The surface this nanobody covers is a set of strands with their neighbouring loops, offering backbone hydrogen-bonding groups, a cluster of aromatic and aliphatic side chains, and several acidic residues. It belongs to the FKBP-type PPIase domain of trigger factor from Leptospira borgpetersenii serovar Hardjo-bovis.

Target sequence: GDIIDMEYTVCEKGQEPKNASNTSNDYHLGHENNLKGFDENLYGLGVGDRKEFSHTFPEDYLQNEVAGKTFEYSVTIKALYVNILP

Starting nanobody: QVQLQESGGGLVQAGGSLRLSCAASGRTFILNTMGWFRKAPGKEREFVAAISFMAGRIYYADSVKGRFAFSRDNAKNTVYLQMNSLKPEDTAVYYCVASPNLGRVSLDAERYDYWGQGTQVTVSS

Backbone model:
Amino acid sequence: GDIIDMEYTVCEKGQEPKNASNTSNDYHLGHENNLKGFDENLYGLGVGDRKEFSHTFPEDYLQNEVAGKTFEYSVTIKALYVNILP
Amino acid sequence: QVQLQESGGGLVQAGGSLRLSCAASGRTFILNTMGWFRKAPGKEREFVAAISFMAGRIYYADSVKGRFAFSRDNAKNTVYLQMNSLKPEDTAVYYCVASPNLGRVSLDAERYDYWGQGTQVTVSS
Repeated sequence: GDIIDMEYTVCEKGQEPKNASNTSNDYHLGHENNLKGFDENLYGLGVGDRKEFSHTFPEDYLQNEVAGKTFEYSVTIKALYVNILP
Repeated sequence: QVQLQESGGGLVQAGGSLRLSCAASGRTFILNTMGWFRKAPGKEREFVAAISFMAGRIYYADSVKGRFAFSRDNAKNTVYLQMNSLKPEDTAVYYCVASPNLGRVSLDAERYDYWGQGTQVTVSS
């Protein structure tokens, strides 16, 4: 799959957004170890595209503060890299 | 605002063990990556180990693989670095680091938003 750089904001569902933007680089779309259900929101986006979506984390997620909760994301694609085979 | 506090450093003889702890406080829910860098005199800051929580993957520098073990306490936003078979070359200030980065764990110190104050580890022969 593609590799992307993105900026995103996130807040817990039902709480006030904080407007803090986060940078995420070298994100490998479709990697088998990625969080299930997350990448489906990012497919088909190009550089400059913005997508809003919700994600609910598994109850057994490693971070107790996040586990089992629903968060609302806003993602902007900043760069897109495609693996090209010879 | 995120704050990181390291503990567990000290003086140990070669071949010995130490366990470092790093507790995160503040807006910790945004942290997807936590880990450790070290700085020895005359050297650049060097990646040691980190986890990406979202990807569930732990990464180690080649120089510490098999000797150091990364772990976390699910209840406390705390990560640990168990350092076994310590060598004089492991002598350094160890820094806890964190980032909201969702992608692959970076080996570049410049990619980490949050840094602790550091804890000294000294390994004597």

Every structure and outcome here is computed, and none rests on a binding measurement. Numbering runs sequentially along each chain and follows no antibody scheme. All substitutions are in the binder, and each mutant is built on and compared with the working design, meaning the best one so far.

## Mutant 1: N101Y

N101, in the binder's CDR3, hydrogen bonds to target S24 and the backbone of N25. With tyrosine there, predicted affinity is far lower, and no reliable binding pose emerges. A short amide suits bonding to a strand at close range, and a bulky ring probably cannot reproduce that geometry.

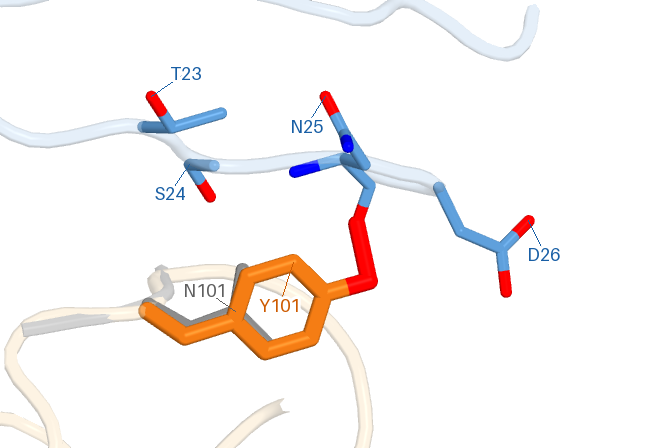
N101Y near target S24 and N25, with the old side chain in gray, the new one in orange and target residues in blue. These views use one predicted model apiece and draw its polar contacts as dashes; the discussion ignores those that don't recur across predictions.

## Mutant 2: N32H, P100D, R104P, R111L

Binder N32 grazes target Y61, P100 contacts target Y8 and N22, R104 pairs backbone to backbone with target D26, and R111 rests on target N25. The combination is a large predicted loss, leaving the binder's placement uncertain. Proline lacks a backbone NH and could spoil the pairing at 104, but no single cause is isolated.

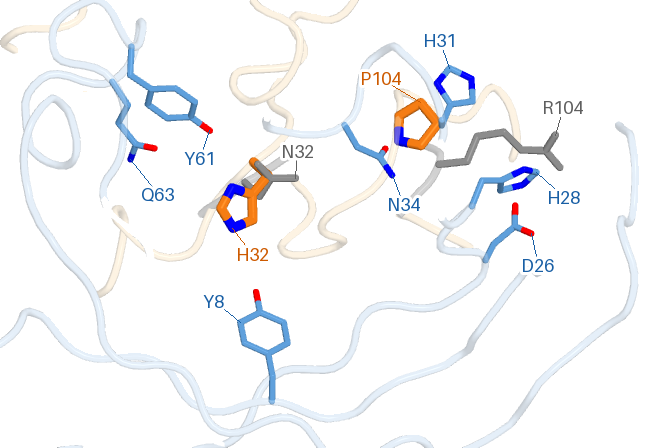
R104P and N32H, with target D26, H28 and Y61.

## Mutant 3: F29S

In CDR1, F29 lies against target E65 and F71, and its backbone hydrogen bonds to E65. Serine is predicted to be deleterious. It only skims target Q63, E65 and V66, and a new bond from binder R27 to the target V10 backbone does not compensate. This patch seems to need a ring to cover it.

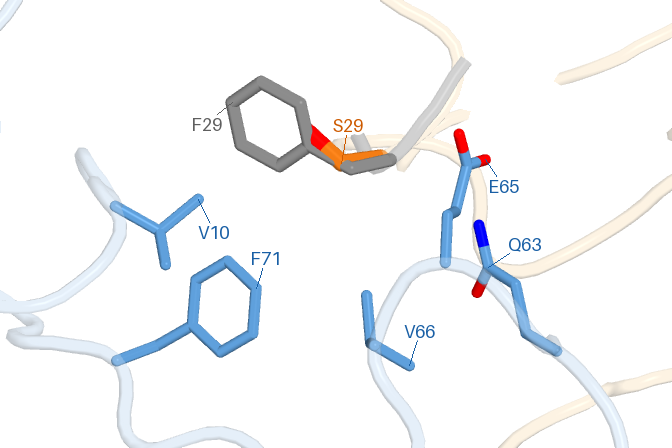
F29S beside target E65, V66 and F71.

## Mutant 4: F53L, G103Q

F53 of CDR2 sits on target L62 and Q63, while the backbone of binder G103 bonds to target S24. The pair is expected to hurt badly, and no dependable complex is modelled. Losing the flat ring or crowding the glycine's position could each be responsible.

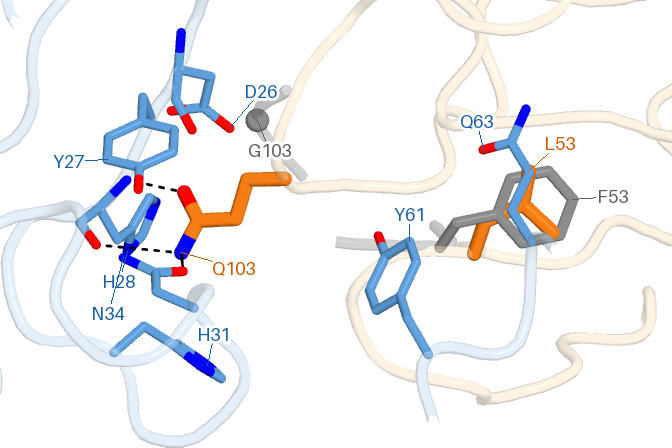
G103Q and F53L, with target D26, Y27, Y61 and Q63.

## Mutant 5: R27S, I30V

Both CDR1 residues make only glancing contact, R27 with target K18 and I30 with target Y8 and N22. Predicted affinity is about the same, so the start remains the working design. S27 hydrogen bonds to target K18 and V30 stays loosely engaged. Small gains and losses of packing elsewhere apparently cancel.

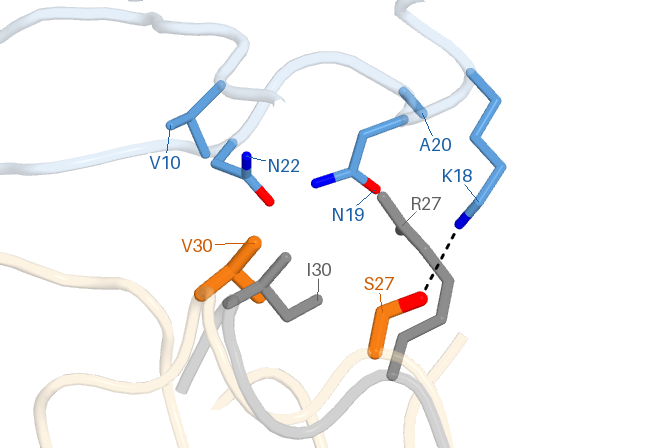
I30V and R27S near target V10, K18 and N22.

## Mutant 6: L102F, R104Y

Binder L102 nestles among target M6, Y8, S24, Y27 and F38, and binder R104 runs alongside target D26. Making both aromatic brings a large predicted loss, with no trustworthy pose. The pocket may be too tight for phenylalanine, although the tyrosine could also be to blame.

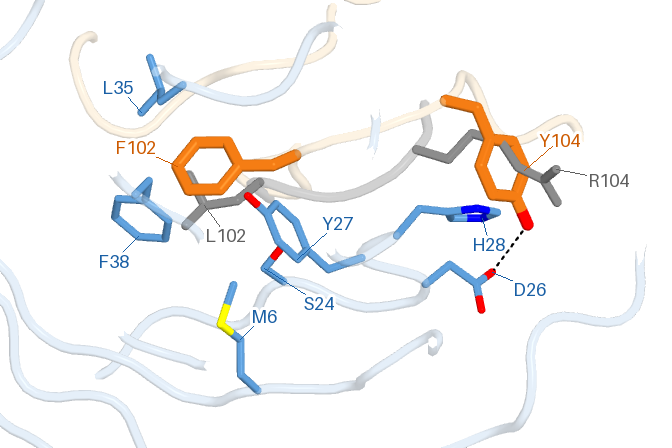
L102F and R104Y, with target M6, D26, Y27 and F38.

## Mutant 7: N101D, G103M

Binder N101 and G103 both hydrogen bond to target S24, and N101 also reaches the target N25 backbone. These substitutions are predicted to be strongly deleterious, and the binder finds no settled position. Aspartate cannot donate a side-chain hydrogen bond as asparagine does, while methionine adds bulk next to the strand. Either might dislodge CDR3.

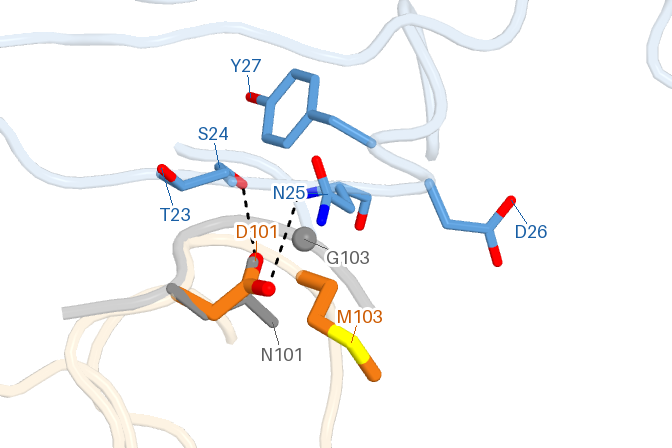
N101D and G103M along target S24, N25 and D26.

## Mutant 8: F53R

This time the binder's ring over target L62 and Q63 is replaced on its own. Predicted affinity is much lower, and no pose is firm enough to read contacts from. A flexible, charged side chain is presumably a poor substitute for an aromatic face on this loop.

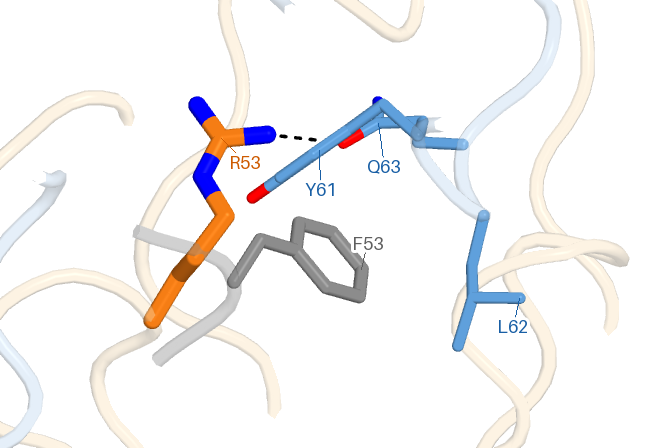
F53R next to target Y61, L62 and Q63.

## Mutant 9: F29Y, L31I, M54G, P100G

Binder F29 covers target E65 and F71, L31 bonds through its backbone to target Q63, M54 contacts target L35, F38 and Y61, and P100 meets target Y8 and N22. The set is expected to hurt.

Y29 keeps only target F71, I31 and G54 hardly engage, and G100 retains just the bond to target Y8. Binder G103 and R104 also lose their backbone bonds. Two new glycines may loosen the loops, but the four effects cannot be separated.

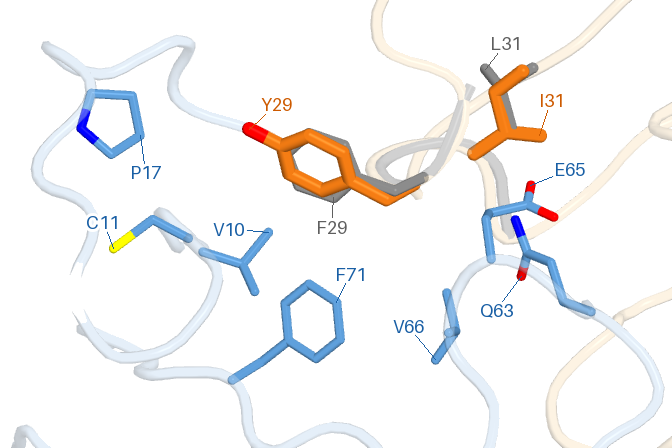
F29Y and L31I, with target Q63, E65 and F71.

## Mutant 10: T28H, R57W

Binder T28 hydrogen bonds to target E65, and binder R57 both bonds to and leans on target H31. The result is a large predicted loss without a credible bound arrangement. Each substitution puts a ring where a polar contact was, so either might fit poorly.

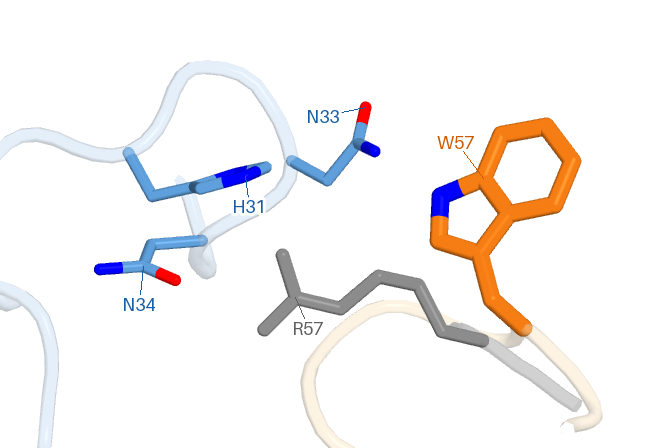
R57W overlaid on the working design's pose, near target H31, N33 and N34.

## Mutant 11: F53K

Lysine now replaces the binder phenylalanine resting on target L62 and Q63. It is predicted to be highly deleterious, and the pose is again unresolved. Together with arginine, this suggests that position 53 does not tolerate trading its ring for a positive chain.

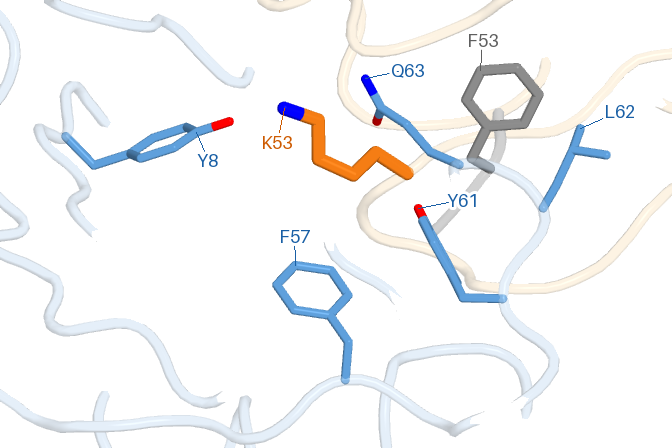
F53K beside target Y61, L62 and Q63.

## Mutant 12: M54A

In CDR2, M54 reaches target L35 and F38, and its backbone bonds to target Y61. Predicted affinity is higher with alanine, and this becomes the working design.

A54 keeps target L35 and the Y61 bond. Binder A55 now meets target N33, and binder R27 bonds to the target V10 backbone, though close to the like charge of target K18. Binder R104 loses its backbone pairing and packing with target D26. A smaller side chain plausibly lets CDR2 settle closer.

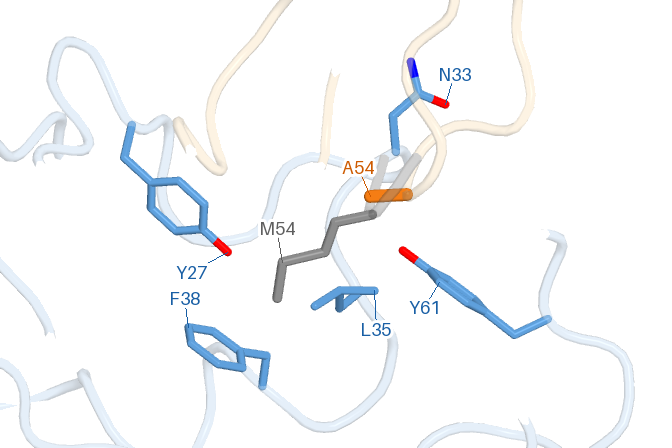
M54A among target N33, L35, F38 and Y61.

## Mutant 13: F29Y, F53Y

In the working design, F29 contacts target E65 and F71, and F53 lies on target Y61 and Q63. Adding a hydroxyl to each gives a predicted gain, and both are carried forward.

Y29 adds target V10 to its contacts and Y53 adds target L62, against which framework R72 now also rests. Binder R27 no longer has its unfavorable charge contact with target K18. Keeping the rings while extending their reach probably improves coverage, though neither tyrosine can be credited alone.

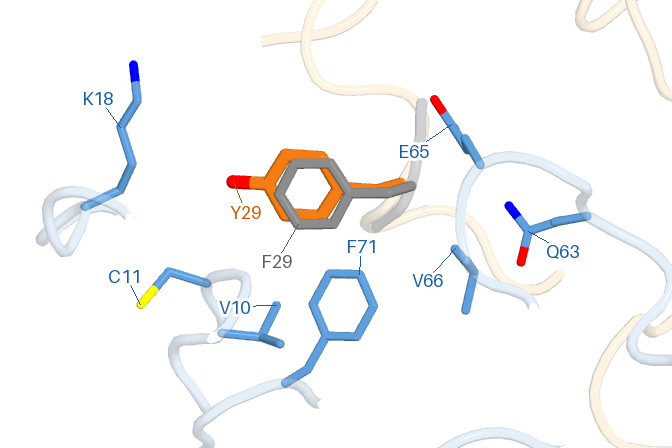
F29Y with target V10, E65 and F71.

## Mutant 14: A54P, G56R

Binder A54 touches target L35 and bonds through its backbone to target Y61, while binder G56 only brushes target L62. Predicted affinity is lower, so the working design stands. R56 forms a salt bridge with target D60 and lies along L62, but P54 loses the Y61 bond, and binder L102 stops packing against target S24. Those losses seem to outweigh the new charge pair.

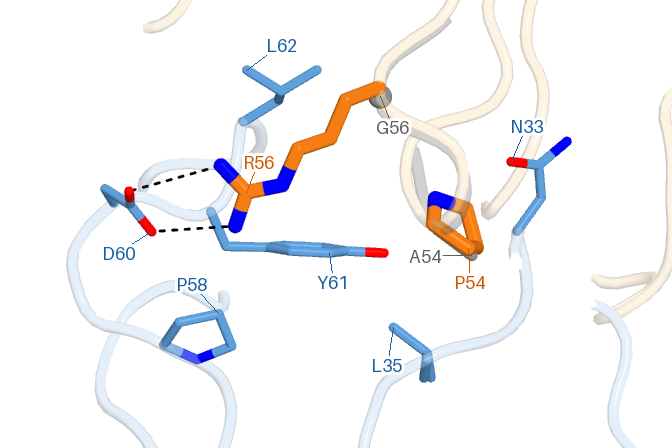
A54P and G56R near target L35, D60, Y61 and L62.

## Mutant 15: P100S

P100 of CDR3 makes a backbone bond to target Y8 and rests on target N22. Serine is predicted to be neutral and is not kept. Both contacts survive, binder Y59 gains a bond to target N33, and a salt bridge with target D26 passes from binder R104 to R111. The proline ring itself appears dispensable.

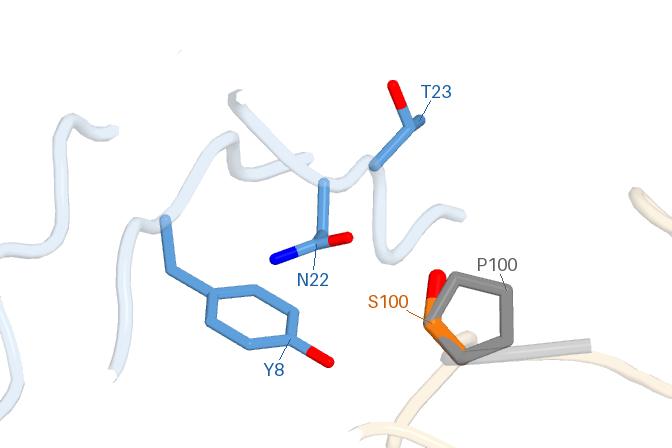
P100S beside target Y8, N22 and T23.

## Mutant 16: L31I, S52N, A54P, G56R

Binder L31 makes a backbone bond to target Q63, S52 has no lasting target contact, A54 engages target L35 and Y61, and G56 grazes target L62. Together the substitutions are predicted to be beneficial, and all four enter the working design.

I31 keeps its bond, N52 remains uninvolved, and P54 touches only target L35. R56 has the contacts seen in mutant 14, but now also lies against target D60 and bonds to its backbone. Only L31I and S52N distinguish the two mutants, so one or both may help position the arginine. Their own contacts do not show how.

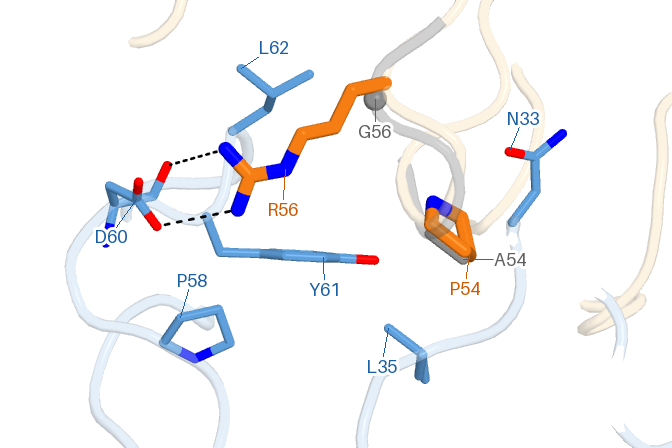
A54P and G56R, with target L35, P58, D60 and L62.

## Mutant 17: R56Y

Binder R56 holds target D60 by charge, hydrogen bonding and packing, and also covers target L62. Tyrosine is expected to hurt greatly. Only the L62 contact remains, which points to the interaction with D60 as the arginine's main contribution.

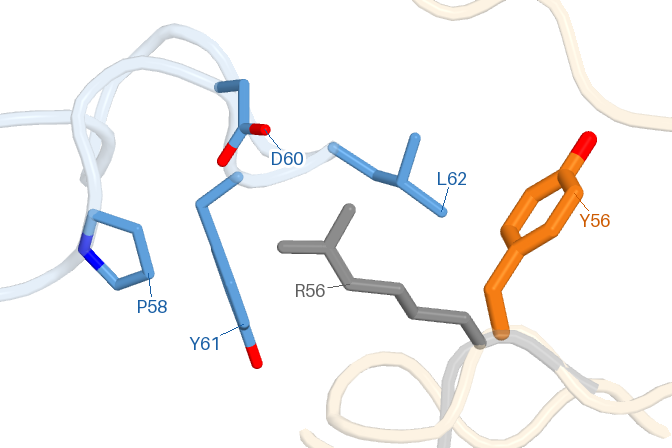
R56Y next to target D60 and L62.

## Mutant 18: R27Q, T28N, R56E, L102V

Binder R27 contacts target V10 and K18, T28 bonds to target Q63 and E65, R56 pairs with target D60, and L102 fills the hydrophobic pocket. A large predicted loss follows.

Q27 and N28 largely disengage, and binder Y29 loses its earlier contacts as I30 moves onto target F57 and F71. E56 puts a negative charge beside target D60, and the shorter V102 no longer reaches target M6. Repulsion, an underfilled pocket and a shifted CDR1 may all contribute.

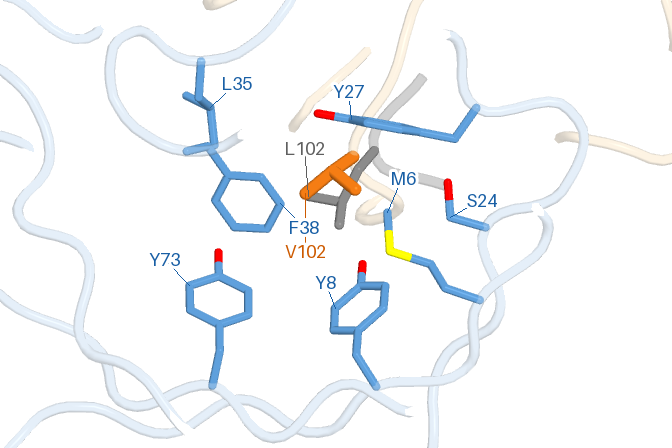
L102V among target M6, Y8, Y27 and F38.

## Mutant 19: I31R

Binder I31 hydrogen bonds through its backbone to target Q63. With arginine, predicted affinity is far lower, and no convincing pose is found. A backbone bond alone does not explain that sensitivity, but a long, charged side chain may be hard to accommodate near the target's aromatic residues.

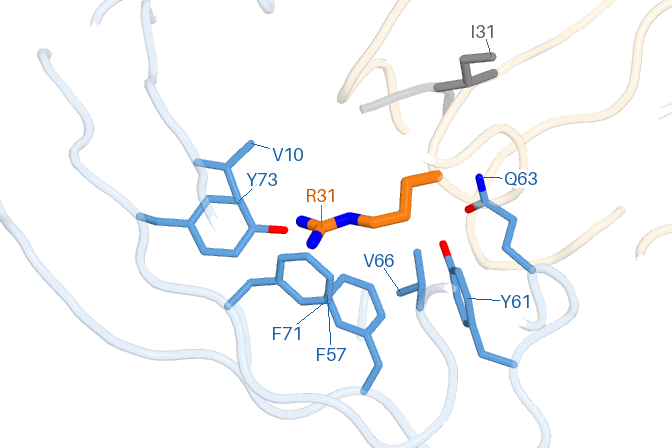
I31R overlaid on the working design's pose, near target F57, Y61, Q63 and F71.

## The final design and what the target wants

The best design is mutant 16, which carries F29Y, L31I, S52N, F53Y, M54P and G56R relative to the start. Its predicted affinity is far higher than the starting nanobody's, and its interface is modelled with confidence.

Final sequence: QVQLQESGGGLVQAGGSLRLSCAASGRTYIINTMGWFRKAPGKEREFVAAINYPARRIYYADSVKGRFAFSRDNAKNTVYLQMNSLKPEDTAVYYCVASPNLGRVSLDAERYDYWGQGTQVTVSS

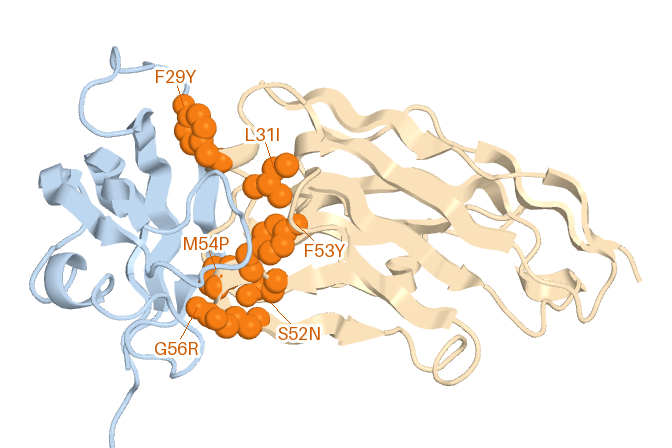
The final complex, with the target in pale blue, the binder in pale orange and the side chains that differ from the start as orange spheres.

In CDR3, the predictions favor asparagine at 101 to bond with target S24 and N25, and leucine at 102 in the pocket of target M6, Y8, Y27 and F38. The case for leucine, like that for glycine at 103, rests on contacts and combined substitutions. Position 100 accepts proline or serine.

In CDR1 and CDR2, they favor aromatic rings at 29, over target V10 and F71, and at 53, over target Y61 to Q63, with the tyrosine pair doing best. Position 54 suits a compact residue against target L35, and position 56 an arginine facing target D60. Proline at 54 with that arginine is a predicted gain only in the company of L31I and S52N, so treat those four as a set.

The predictions argue against serine at 29, arginine in place of the aliphatic residue at 31, a positive side chain at 53, tyrosine at 101, and giving up the interaction between binder R56 and target D60 once it has formed.